# Shaping a nanobody against profilin

We start with a 126-residue nanobody seated on profilin 1, an actin-binding protein, from the fish group Clupeocephala. Every structure here is computed, and each effect on binding comes from a calculated assessment of the interface rather than an experiment.

Here is the target: GAQSTAAEIKAMMSLDRSPLFASGLHLSGNKCTVLRDNLHTEGDNTLDVKMRPTATDTNSYSITIAKSGQTLIIVKGMKDIPGGKINIKASDMMQYLRKSGF

And here is the starting nanobody: EVQLLESGGGEVQPGGSLRLSCAASGFTFSSYPMSWYRQAPGKQREWVSTISRLGHALYAESVKGRFTISRDNAKNTLYLQMSSLRAEDTAVYYCAAGGLAFPPGGGGPGFYPDYWGQGTLVTVKP

Co-folded model of the target and the binder:
Amino acid sequence: GAQSTAAEIKAMMSLDRSPLFASGLHLSGNKCTVLRDNLHTEGDNTLDVKMRPTATDTNSYSITIAKSGQTLIIVKGMKDIPGGKINIKASDMMQYLRKSGF
Amino acid sequence: EVQLLESGGGEVQPGGSLRLSCAASGFTFSSYPMSWYRQAPGKQREWVSTISRLGHALYAESVKGRFTISRDNAKNTLYLQMSSLRAEDTAVYYCAAGGLAFPPGGGGPGFYPDYWGQGTLVTVKP
């Protein structure tokens, strides 16, 4: 799949969270609305967003970004998958990566 | 100052082998996942392989079974053993350290505020 840019990742990782709630964020150029931001919250370390429809895809998609140290994983659900399920999957995948030393 | 210095590139015949090295300094090497990327002329830089702090390795599908990533934490050195080389492996190969961002759909990780080497050229002759 398409990679997010370094600028998109820096914006996501910023300690100043206000722009994310005011303006959202972009992933691989696609606009996303922030639904719940615990990326820098110990014990959670997840950021839930909703990818907005585009001209070529009228669906919206739940996406969770999970963090461990300087490592991120971005999990995108298929259409109509509830965001809570995507959050659980992202947390599980990040735990695997952390235990493997990534 | 962080430095990543690649070496071992060169010209090789199809089916041949090369071993790339990356000498690292200026940071605690053993505390970072390390990666190889490559960039063919006229193409975007692409992920090749990553090795975790614990030695777990991930590979791009295009190189799986032919390339082996390894690290020697005592020597602060990252390696890439390339075998069964093909024309499409011709590229500048870059060593990288730092943050990883695993994209949706299982592609290789990207980097954000990362350290990169200057690259070493691998040419597989026709």

Numbering runs sequentially along each chain, not by an antibody scheme. The binder's CDR3 loop lies along a target strand, where its L100 and F102 make backbone hydrogen bonds with target Q70, L72 and I74. Its CDR2 loop covers the target's tail, S100 to F102, and binder Y112 leans on target I9, in a helix. Notice that each chain has an F102.

We compare each mutant with the baseline, meaning the best design so far.

## 1. R53Q and G110T

Our first mutant combines R53Q in CDR2 with G110T in CDR3, and it scores far above the starting design.

Binder R53 held target G101, in the tail. The shorter, neutral glutamine instead hydrogen bonds with target S68 and Q70, around the turn leading into the strand, while T110 turns a glancing contact with target Q3 into a hydrogen bond. The whole nanobody shifts: its P33 and T50 leave target F102, and CDR1 gathers around target Q70. This new seating plausibly explains the gain, though we cannot divide the credit from this mutant alone. Both replacements enter the baseline.

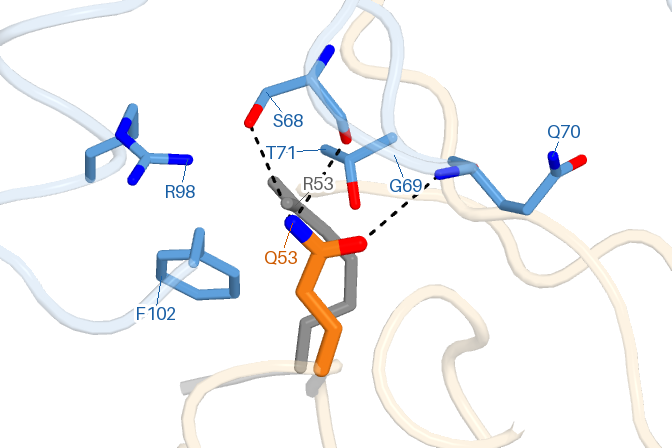
R53Q near target S68, Q70 and T71, with the old binder laid onto the new pose, the old side chain gray, the new one orange and target residues blue. Dashes in these pictures mark polar contacts in a single prediction; some don't hold up in repeat predictions, and the text doesn't count them.

## 2. H56Y and P103R

Next we take H56Y with P103R. Together they are expected to hurt badly, so neither stays.

In the baseline, binder H56 rests against target F102, and binder P103 only grazes target I74. The model cannot place the mutant reliably, so we have no new contacts to read. A larger ring by the tail could be at fault, as could a flexible, charged residue replacing proline.

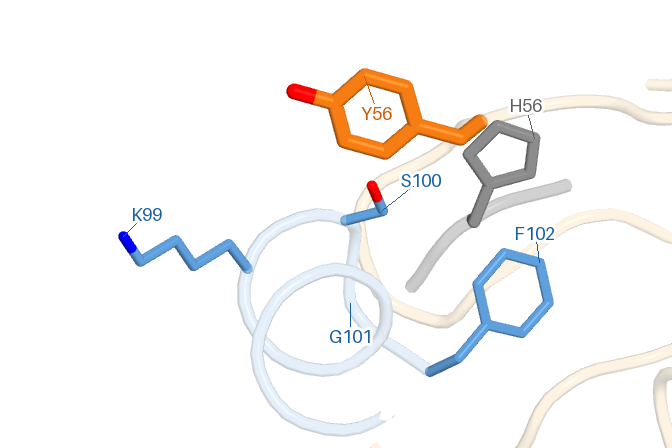
H56Y, with target K99, S100, G101 and F102.

## 3. P104N

With P104N alone, the nanobody is far less likely to bind, by the model.

Binder P104 lies against I74 and K76 of the target strand, and with asparagine there, no dependable pose emerges. Proline offers a nonpolar ring and a constrained backbone. Asparagine offers neither, and either loss could matter. We keep the proline.

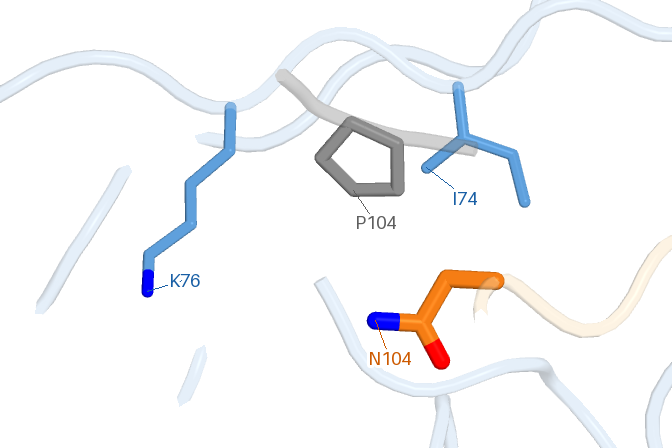
P104N beside target I74 and K76, with the mutant laid onto the earlier design's pose.

## 4. S52F and P104G

Pairing S52F with P104G gives a mutant that scores far below the baseline.

Binder S52 was hydrogen bonding to the backbone of target G101 and touching target F102, while binder P104 covered target I74 and K76. The mutant's placement is uncertain. Glycine may loosen CDR3 and phenylalanine may crowd the tail, but we cannot separate those effects, and we drop both.

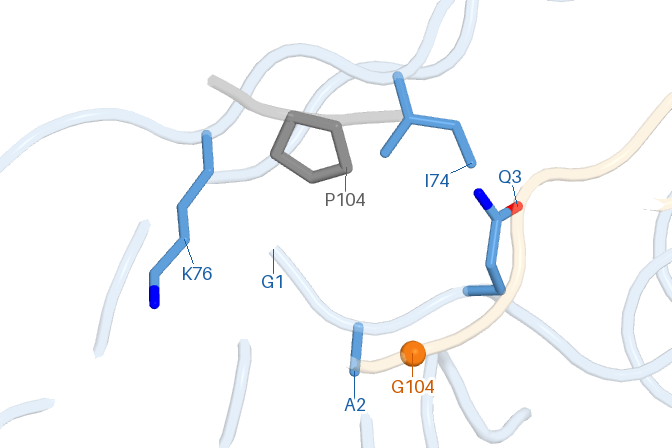
P104G near target Q3, I74 and K76, with the mutant laid onto the earlier design's pose.

## 5. P103K

What about P103K by itself? It is expected to hurt a great deal.

Binder P103 hardly meets target I74, and the lysine mutant has no trustworthy pose, so contacts do not explain this result. Perhaps the proline shapes the loop for its neighbors, or perhaps a positive charge is unwelcome here. The baseline stands.

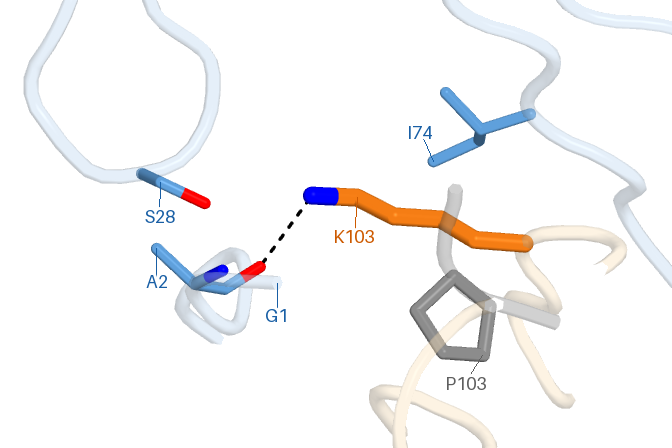
P103K, with target G1, A2, S28 and I74.

## 6. G99Q

Now we make G99Q in CDR3, and the mutant scores above the baseline.

Glycine, with no side chain, only brushed target Q70. Glutamine reaches across target I9, M13, Q70 and L72, and hydrogen bonds to Q70. Nearby, binder Q53 gains contact with target G69 and hydrogen bonds to target T71. The likely reading is that the new side chain fills a largely nonpolar gap between helix and strand. We carry G99Q forward alongside R53Q and G110T.

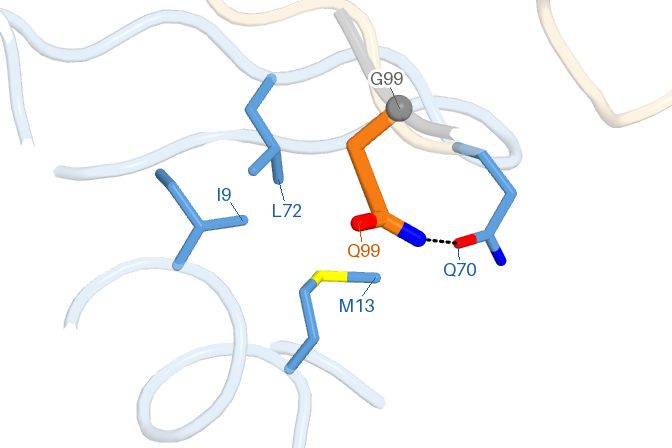
G99Q, with target I9, M13, Q70 and L72.

## 7. S52I and H56L

Back in CDR2, S52I and H56L together make binding much less likely, by the model.

Isoleucine still touches target F102, but it has no hydroxyl to keep serine's hydrogen bond with target G101. Binder H56 had a backbone bond to that same glycine and lay against target F102, whereas leucine finds no lasting contact. Binder S31 and Q53 also lose bonds at the target's turn. Losing polar anchors at the tail may therefore unsettle the neighboring patch too. Neither replacement stays.

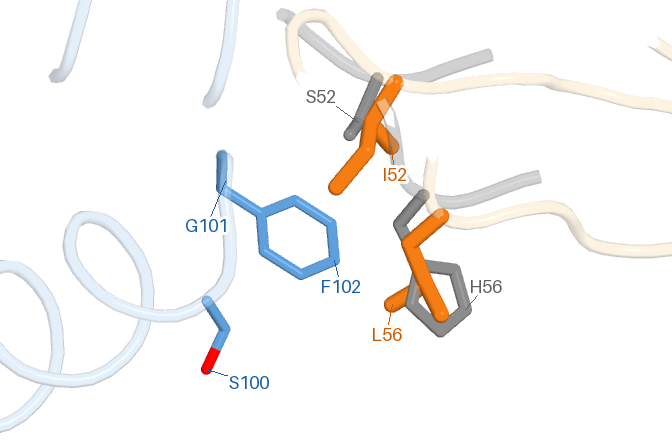
S52I and H56L, with target S100, G101 and F102.

## 8. Q53R and Q99G

Q53R and Q99G restore two starting residues, and the result scores far below the baseline.

Glycine gives up the contacts with target I9, M13 and L72. Arginine returns to target G101, the nanobody shifts, and CDR1 lets go of target Q70. This mutant differs from our first only at position 53, which suggests that this residue selects the seating and that binder T110 cannot hold it alone. We keep both glutamines.

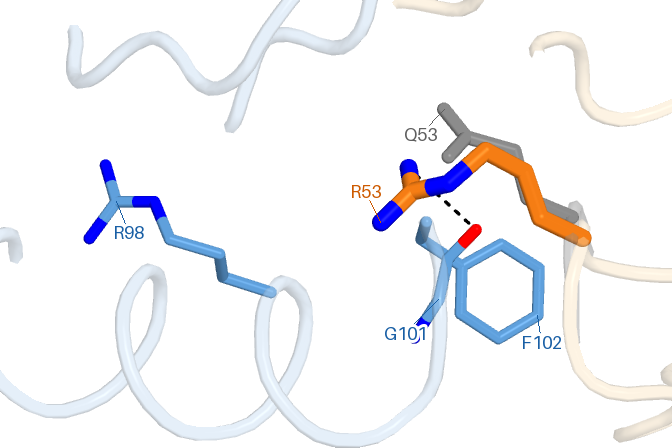
Q53R near target R98, G101 and F102, with the old binder laid onto the new pose.

## 9. F102P

Here the binder takes F102P, a replacement expected to hurt severely.

Its phenylalanine nestles among target T71, I73, L97 and F102, while its backbone pairs with target L72 and I74. Proline keeps only the contacts with I73 and L97. It lacks an amide hydrogen and fits poorly in a strand, which probably explains the lost pairing. Binder P104, T110 and Y112 lose contacts as well, and the baseline is unchanged.

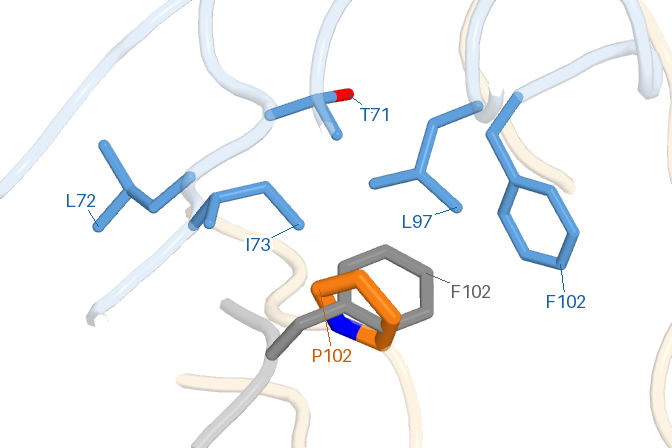
Binder F102P, with target T71, L72, I73, L97 and F102.

## 10. F102K and P104L

A nanobody carrying F102K and P104L is far less likely to bind, by the model.

Lysine preserves the backbone bonds to target L72 and I74 but loses the ring's nonpolar contacts. Leucine at 104 makes a backbone bond with target I74 and touches V75, in place of proline's bond to target G1 and its fit against I74. CDR2 also loses contacts. Strand pairing alone seems insufficient, although either replacement may contribute to the drop. We keep neither.

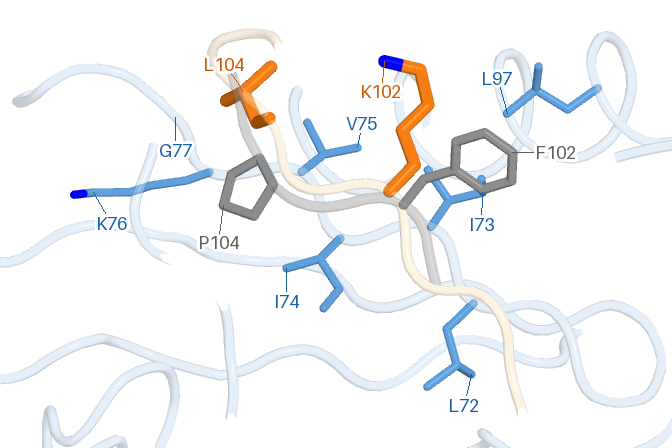
Binder F102K and P104L, with target L72 through G77 and L97.

## 11. S31T and Q99L

With S31T and Q99L, the mutant scores about level with the baseline.

Threonine retains serine's backbone bond to target Q70. Leucine covers target I9, M13, Q70 and L72 as glutamine did, without the hydrogen bond, and binder Q53 loses its contacts with target G69 and T71. Unless the replacements offset each other, filling the space at 99 seems to matter more than those polar links. The baseline stays.

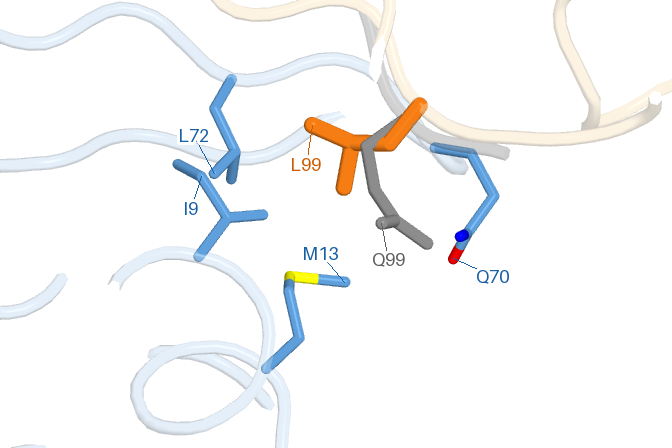
Q99L, with target I9, M13, Q70 and L72.

## 12. F102L

Next comes F102L in the binder, which is expected to hurt.

Leucine keeps the backbone pairing and still reaches target I73, L97 and F102, but it misses T71. Binder H56 loses its bond to target G101, and a new contact between binder P109 and target F102 apparently does not compensate. The loss is milder than with proline. A smaller hydrophobic side chain seems to do only part of the ring's job, so phenylalanine remains.

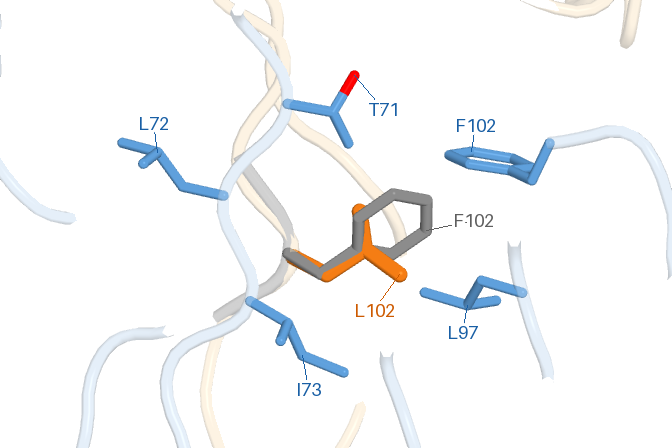
Binder F102L, with target T71, L72, I73, L97 and F102.

## 13. G98A and Y112R

The combination of G98A and Y112R scores far below the baseline.

Binder G98 only skims target Q70, but Y112 spreads over target S4, T5, A6 and I9 and hydrogen bonds to the S4 backbone. The model finds no convincing placement for the mutant. Arginine may be a poor substitute for that ring, or alanine may strain a backbone that needs glycine. Both are set aside.

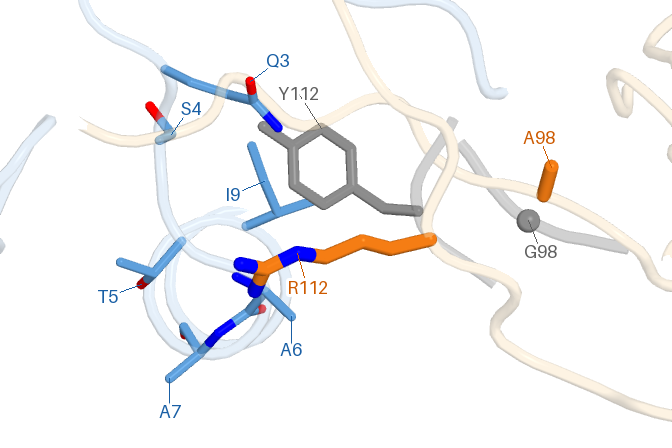
Y112R and G98A near target S4, T5, A6 and I9, with the mutant laid onto the earlier design's pose.

## 14. T110Q

T110Q is expected neither to help nor to hurt appreciably.

In the current baseline, binder T110 rests against target Q3, and glutamine does the same. This contact with the target's N-terminal loop appears to accept polar side chains of different lengths. We stay with threonine.

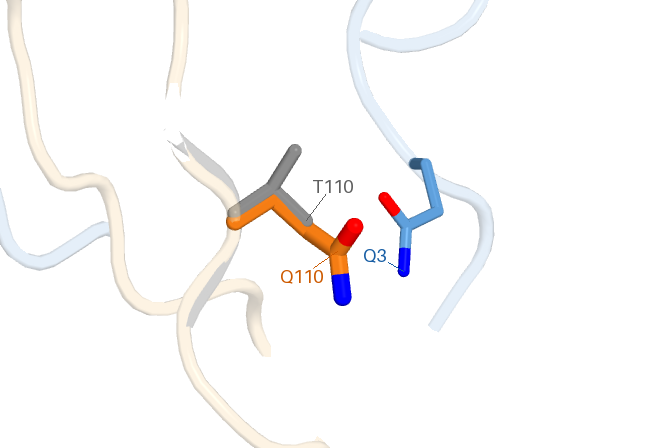
T110Q, with target Q3.

## 15. S31N

In CDR1, S31N leaves the nanobody about as likely to bind, by the model.

Asparagine keeps the backbone bond to target Q70 and adds a contact with target G69, without evident benefit. Serine, threonine and asparagine all support that bond, presumably because it needs no side-chain atoms. Serine stays.

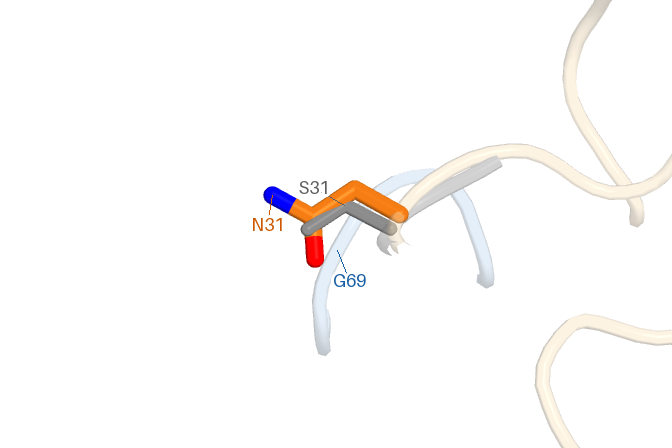
S31N, with target G69.

## 16. P33M

Two residues along, the P33M mutant scores far below the baseline.

Proline sits snugly against target Q70, while the longer methionine makes only faint contact with target Q70, T71 and F102. Binder S31 loses its bond to target Q70, and binder Q53 loses contacts with target S68 and G69. The compact proline probably helps both loops settle on the turn, and we retain it.

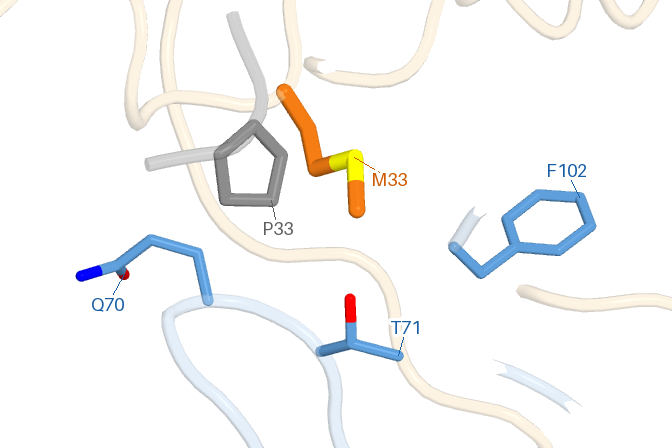
P33M, with target Q70, T71 and F102.

## 17. P103L and Y112D

Together, P103L and Y112D are expected to hurt greatly.

Binder P103 has only marginal contact with target G1, A2 and I74, whereas binder Y112 covers the start of the target's first helix. The mutant cannot be positioned with confidence. A short, charged aspartate is unlikely to replace that aromatic surface, and leucine may relax the loop, but their effects are not separated. We keep neither.

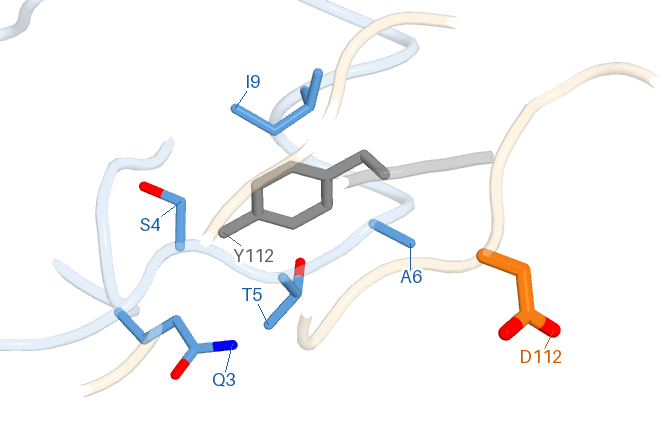
Y112D near target S4, T5, A6 and I9, with the mutant laid onto the earlier design's pose.

## What this target wants from a binder

The best design is mutant 6, carrying R53Q, G99Q and G110T. It scores far above the start, and its interface is predicted with confidence.

Here is its sequence: EVQLLESGGGEVQPGGSLRLSCAASGFTFSSYPMSWYRQAPGKQREWVSTISQLGHALYAESVKGRFTISRDNAKNTLYLQMSSLRAEDTAVYYCAAGQLAFPPGGGGPTFYPDYWGQGTLVTVKP

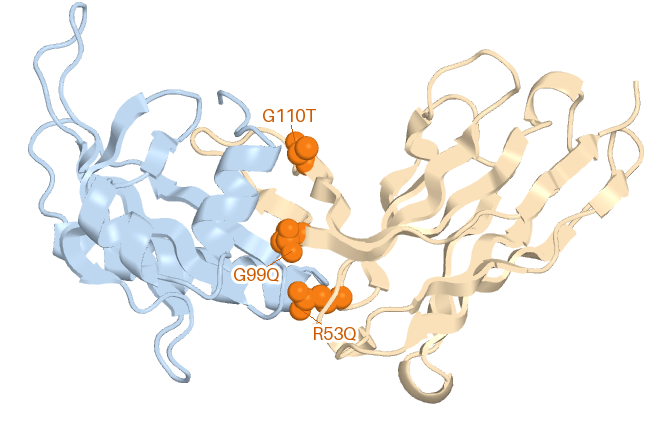
The final complex, with the target pale blue, the binder pale orange and side chains that differ from the start as orange spheres.

The predictions favor a CDR3 that pairs with the target strand through the backbones of binder positions 100 and 102. Phenylalanine is the best side chain tried at 102, facing target I73, L97 and F102. At binder 99, they favor enough bulk to reach target I9, M13 and L72, which glutamine and apparently leucine supply.

Around that core, they favor binder Q53 and P33 at the target's turn, and the hydrogen bonding of binder S52 and H56 at its tail. Tyrosine at binder 112 appears to suit the first helix, although positions 52, 56 and 112 are changed only in double mutants. Binder positions 31 and 110 tolerate the neutral polar alternatives tried.

The predictions argue against arginine at binder 53, methionine at 33, and proline or probably a charge at 102. They also argue against replacing binder P103 and P104. Even a residue that scarcely meets the target, like P103, may hold the loop in the shape its neighbors need.